The starting design is a 68-residue minibinder that rests two helices and its N-terminal loop against a putative enzyme from Bacillota. Every structure and outcome here comes from prediction, and nothing has been measured.

Target sequence, possibly one domain of the enzyme: MEPELLIICCGNRYSSDDAVGLHVAWKLKEMKLPEGVQLIEAGTPGLNLLDLWEGVQQVIIVDAVISGSDPGIIHLFDGASLPPRGFLPLCLHGFNVIDAIELARKMDRLPARLRILGIEILTEEAYYEGLSERVAAAVEPACERVLEEAAKMRG

Starting binder sequence: MKELLGFEPSAEQQRAAEAALRELMADPSEANFERIVRRLRRQGIYSADQLERVRRLLRRVLEAARRQ

The binder's loop makes backbone hydrogen bonds to target D51. Helix 1 lays E18, L21 and M25 across a hydrophobic patch formed by target L47, F95 and L103, while helix 3 leans on target K106 and M107. Each design below is made from, and compared with, the best one so far, called the baseline.

The first design pairs E3N with M25Y. Binder E3 only grazes target D51 and R109, while M25 nestles among target F95, E102, L103 and K106. The pair is predicted to be strongly deleterious, and no reliable pose emerges. A rigid ring may not fit where flexible methionine does, though either swap could be responsible.

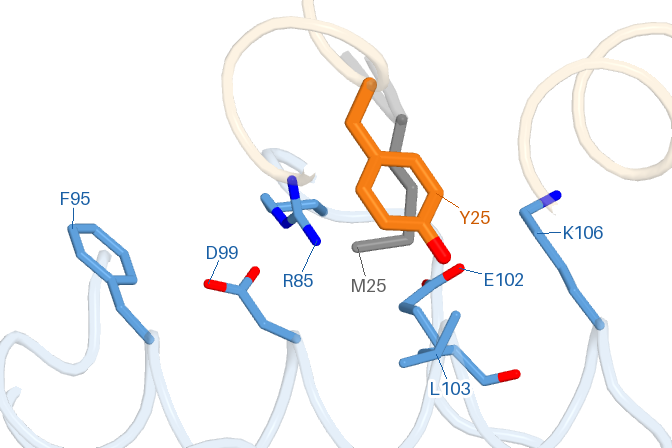
M25Y, with the old side chain gray, the new one orange and target residues, including F95, E102, L103 and K106, blue. Only one of the repeated predictions is pictured each time, with dashes for its possible hydrogen bonds; only those that persist from model to model count as bonds in the text.

L57F alters a helix 3 leucine that lies against target M107. It is computed to be unfavorable. The binder can no longer be placed with confidence, perhaps because phenylalanine is too bulky here.

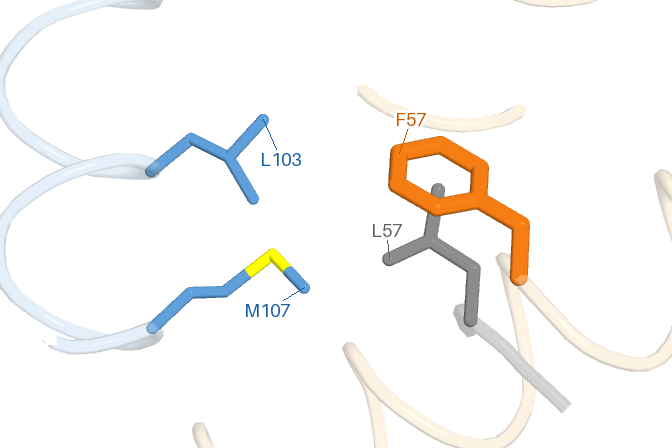
L57F beside target L103 and M107.

E18D shortens a glutamate that hydrogen-bonds to the backbone of target L47 and rests on L47 and F95. The swap is predicted to be strongly deleterious, leaving the pose uncertain. Since the charge is unchanged, reach probably matters: aspartate is one methylene shorter and may miss the backbone.

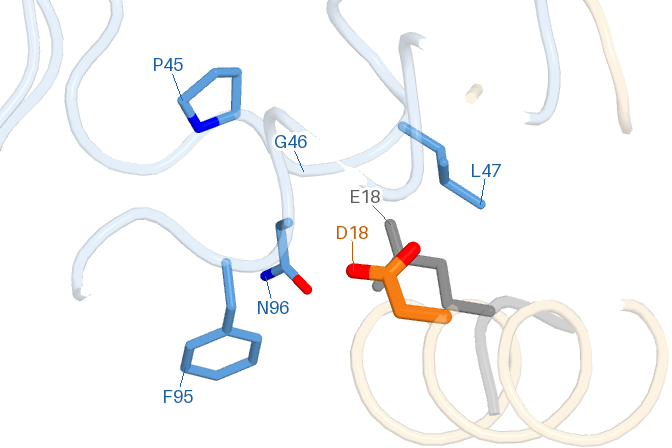
E18D near target P45, G46, L47 and F95.

E3P and L57D change the loop residue skimming target D51 and R109 and the leucine on target M107. Together they are computed to be highly unfavorable, with no dependable pose. A carboxylate is a poor partner for methionine, and proline may also constrain the loop.

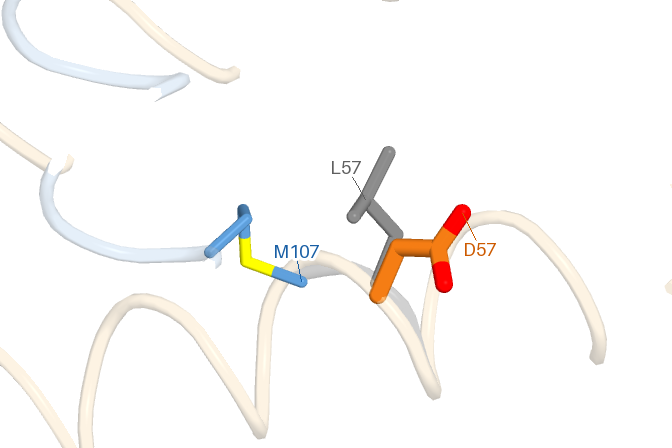
L57D near target M107, with the variant laid onto the baseline's pose.

R22L replaces a helix 1 arginine that forms a salt bridge with target D99 and a hydrogen bond to the backbone of target G94. This is predicted to be beneficial, and it joins the baseline. Leucine sits against target F95 and D99, suggesting that nonpolar packing is worth more here than exposed polar bonds that compete with water. The binder's loop also gains contacts with target N48 and D51, while M25 lets go of target F95 and E102.

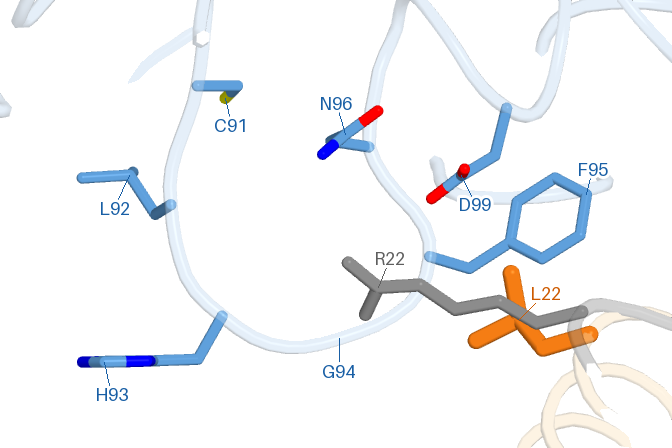
R22L among target residues including G94, F95 and D99.

Next come K2E and M25L. Binder K2 has a backbone hydrogen bond to target D51, and M25 now touches target L103 and K106. The design is computed to be strongly unfavorable. The backbone bond survives, but L25 reaches only target K106. Lost packing is a plausible cause, as is the added negative charge near target D51.

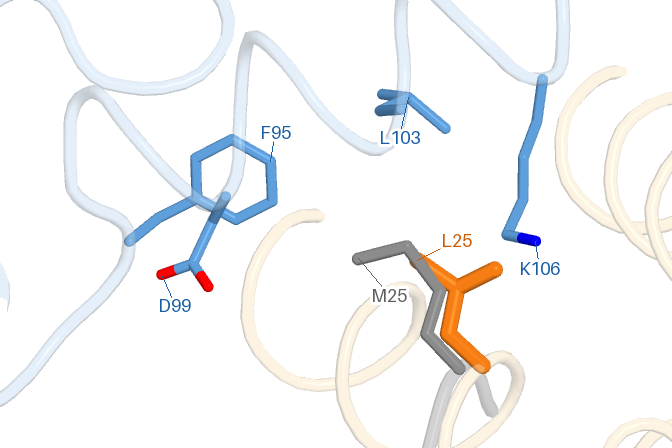
M25L with target F95, D99, L103 and K106.

A65P changes a helix 3 alanine that just brushes target K106. It is predicted to be deleterious. Proline makes no lasting target contact, and the binder's loop loses contacts with target N48, D51 and M107. Lacking a backbone NH, proline may distort the helix and shift how the binder sits.

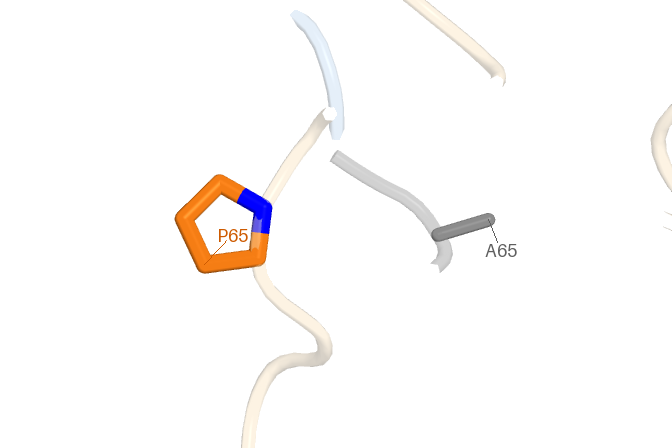
A65P, with the old binder laid onto the new pose and no target residue close enough to draw.

M1W and L21W introduce two tryptophans. Binder M1 lies on target L47 and N48, with backbone bonds to N48 and D51, and L21 meets target L47, F95 and L103. The combination is computed to be highly unfavorable and yields no trustworthy pose. One or both rings probably crowd the interface.

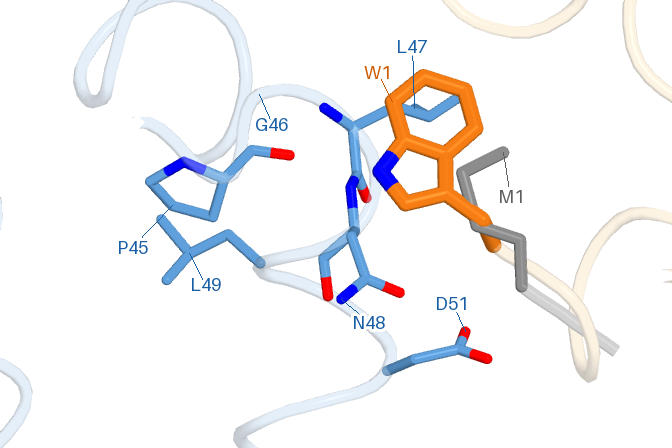
M1W near target L47, N48 and D51, with the variant laid onto the baseline's pose.

L22V trims the leucine on target F95 and D99, while R67W changes a helix 3 residue with no consistent target contact. This design is predicted to be strongly deleterious, and its placement is unresolved. Valine has less reach and suits helices less well than leucine, but the tryptophan may share the blame.

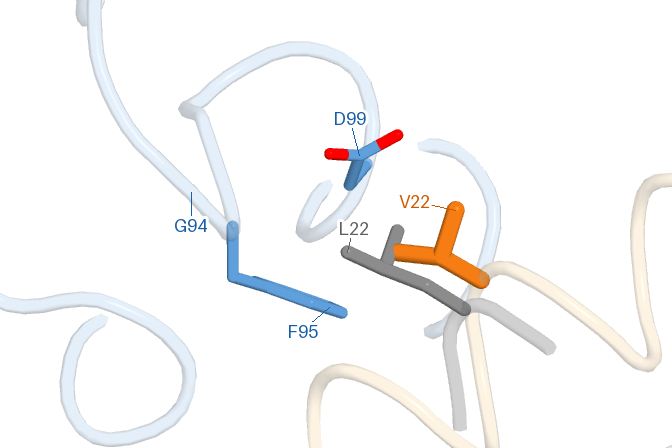
L22V beside target G94, F95 and D99.

V61M lengthens a helix 3 valine tucked against target L103 and M107. The swap is computed to be strongly unfavorable. There is no reliable pose to inspect, but the space may be too shallow for methionine.

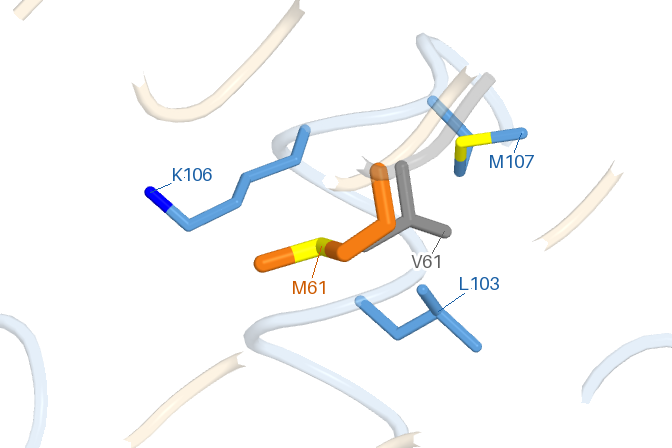
V61M with target L103, K106 and M107.

E3R and L21V arrive together. Binder E3 now rests on target D51 and bonds to it through the backbone, while L21 touches target L47, F95 and L103. The pair is computed to be favorable, and both swaps enter the baseline. R3 keeps the D51 contacts, lies along target E54 and forms a salt bridge with target E2; V21 retains target F95 and L103. A positive charge plausibly suits this acidic corner, although the two effects cannot be separated.

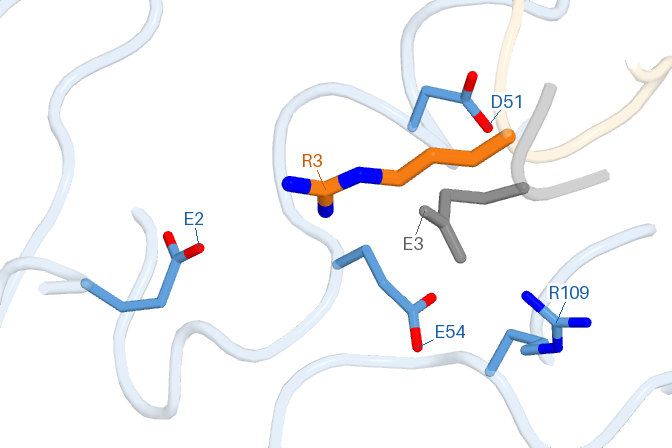
E3R among target E2, D51, E54 and R109.

R3L and A64L replace that arginine and a helix 3 alanine lying on target K106 and M107. The result is predicted to be strongly deleterious. L64 keeps the same partners, but L3 cannot make the salt bridge, and binder M25 slips off target L103. Either the missing charge or the extra bulk on helix 3 could explain it.

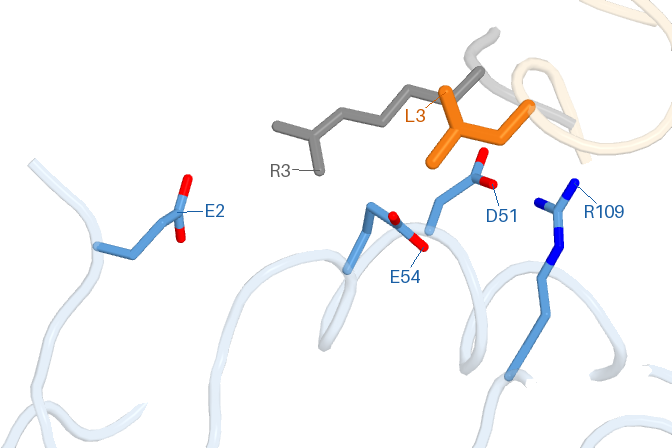
R3L with target E2, D51, E54 and R109.

E18M removes the glutamate bonded to the backbone of target L47, and R60E reverses a positive charge close to target R109. Together they are computed to be highly unfavorable. E60 gains a salt bridge with R109 and touches target M107, while M18 lies on target G46 and L47 without the hydrogen bond. Binder Q14 also loses its bond to target P45, and R3 its salt bridge. Taken with E18D, this points toward the loss of glutamate 18, though R60E is not tested alone.

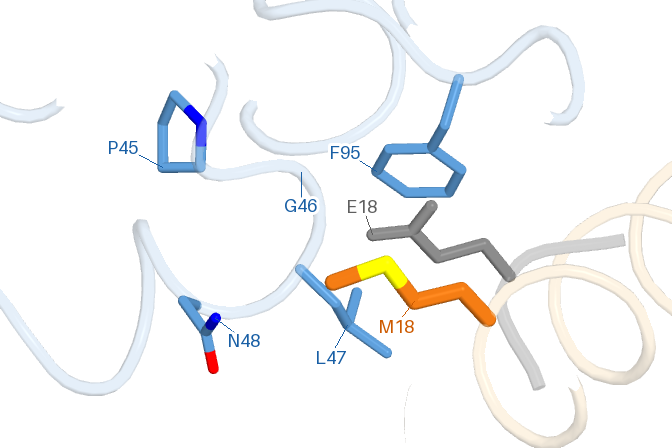
E18M near target P45, G46, L47 and F95.

Another design combines R3E with M25L, changing the arginine paired with target E2 and the methionine spanning target E102, L103 and K106. It is predicted to be deleterious. The salt bridge disappears, and L25 again touches only target K106. Both losses may contribute.

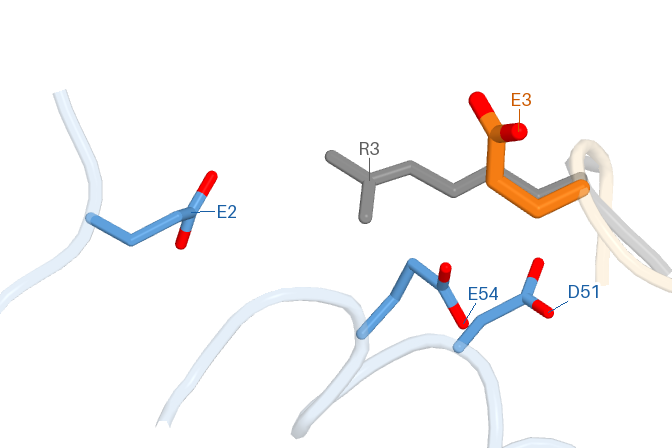
R3E beside target E2, D51 and E54.

L4Y enlarges a loop leucine that touches target L47 and makes a backbone bond to target D51. It is computed to be strongly unfavorable. Tyrosine settles against target L50, D51 and M107 instead, and both the backbone bond and binder R3's salt bridge are lost. The ring seems to pull the loop out of position.

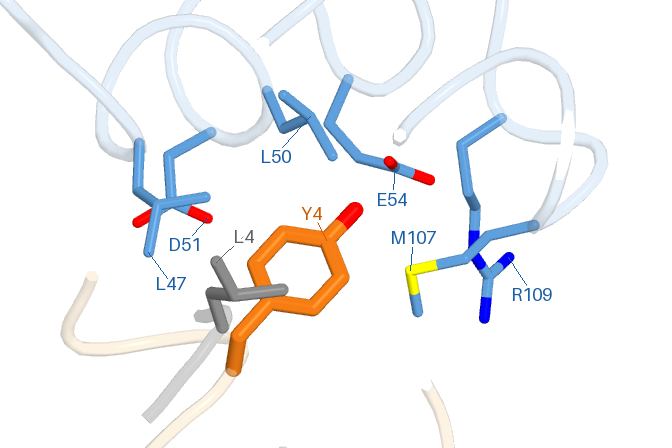
L4Y among target residues including L47, L50, D51 and M107.

V61I adds one carbon to the valine resting on target L103. The swap is predicted to be neutral, so the baseline keeps valine. Isoleucine also reaches target M107, but binder A64 loses its contact there, which may make it an even trade. Unlike methionine, isoleucine preserves valine's branched shape.

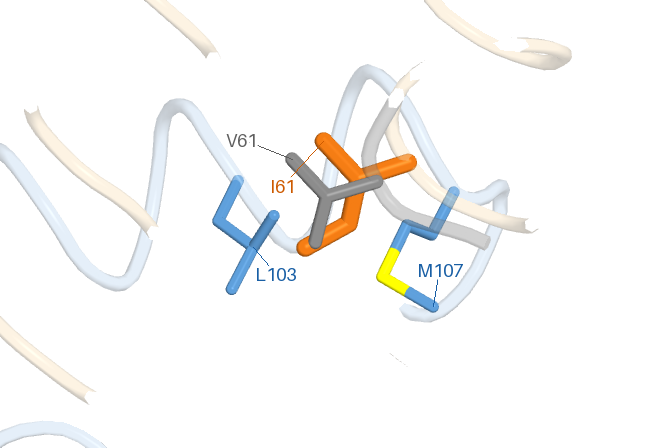
V61I next to target L103 and M107.

R3A and V21L cut back the arginine bridging to target E2 and enlarge the valine on target F95 and L103. The design is computed to be unfavorable. A3 keeps the backbone bond but not the salt bridge, and L21 trades target F95 for L47. Binder M25 and V61 both lose target L103, so the leucine may be nudging its neighbors away, though the lost charge could matter as much.

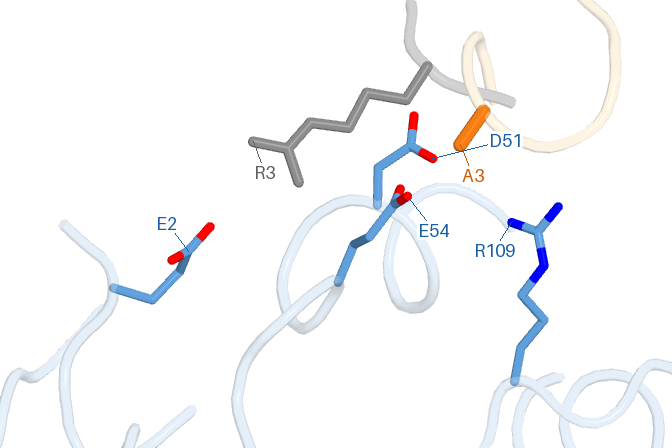
R3A with target E2, D51, E54 and R109.

A17V and Q68N sit at the rim, where A17 in helix 1 grazes target L47 and the terminal Q68 grazes target K106. The pair is predicted to be beneficial and is carried into the baseline. Both new residues touch the target just as lightly, so the contacts do not explain the gain.

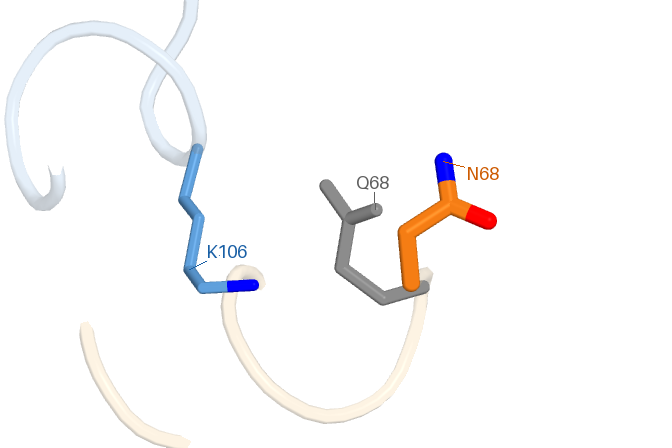
Q68N near target K106.

R3Y and L22E replace the arginine among target E2, D51 and E54 and the leucine on target F95 and D99. They are predicted to be strongly deleterious together. Y3 still lies along D51 and E54, but loses the salt bridge and a hydrogen bond to the E54 backbone. E22 gives up the packing and puts a negative charge beside target D99, where repulsion is likely.

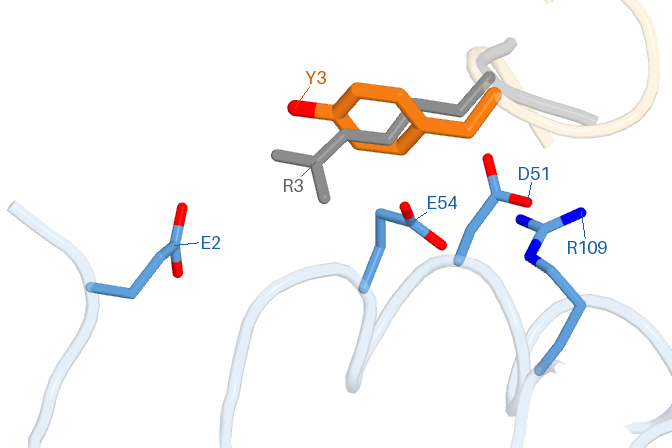
R3Y among target E2, D51, E54 and R109.

The best design overall carries E3R, A17V, L21V, R22L and Q68N. It is computed to be far more favorable than the start, with a confidently predicted interface.

Its sequence is: MKRLLGFEPSAEQQRAVEAAVLELMADPSEANFERIVRRLRRQGIYSADQLERVRRLLRRVLEAARRN

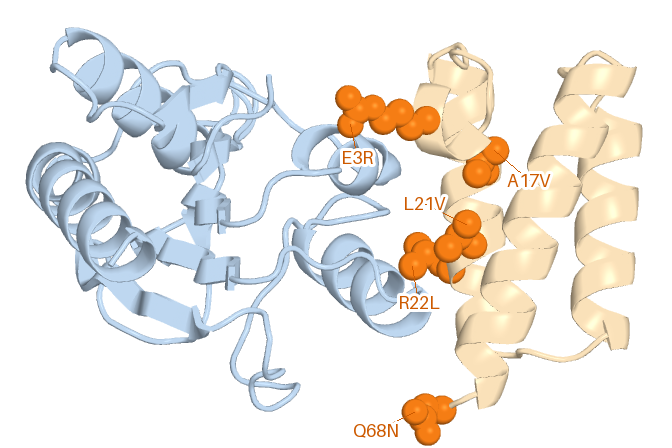
The whole final complex, with the target pale blue, the binder pale orange and the side chains that differ from the start as orange spheres.

Against this target, the predictions favor a binder whose first four residues hold target D51 through backbone hydrogen bonds, with leucine at position 4 and, on the evidence of paired swaps, arginine at position 3 facing target E2 and E54. On helix 1, they favor a full-length glutamate at 18 to reach the backbone of target L47. They also favor aliphatic side chains over target F95 and L103: leucine at 22 and, less certainly, valine at 21 and methionine at 25. On helix 3, modest nonpolar residues fare best near target L103 and M107, with leucine at 57, valine or isoleucine at 61, and probably alanine at 64.

The changes to avoid, by the same predictions, are aromatic rings at these contact positions, methionine at 61, proline at 65 and, most likely, an acid facing target D99. An added salt bridge is no guarantee of a better design, so the backbone hydrogen bonds and the close nonpolar fit are the things to preserve first.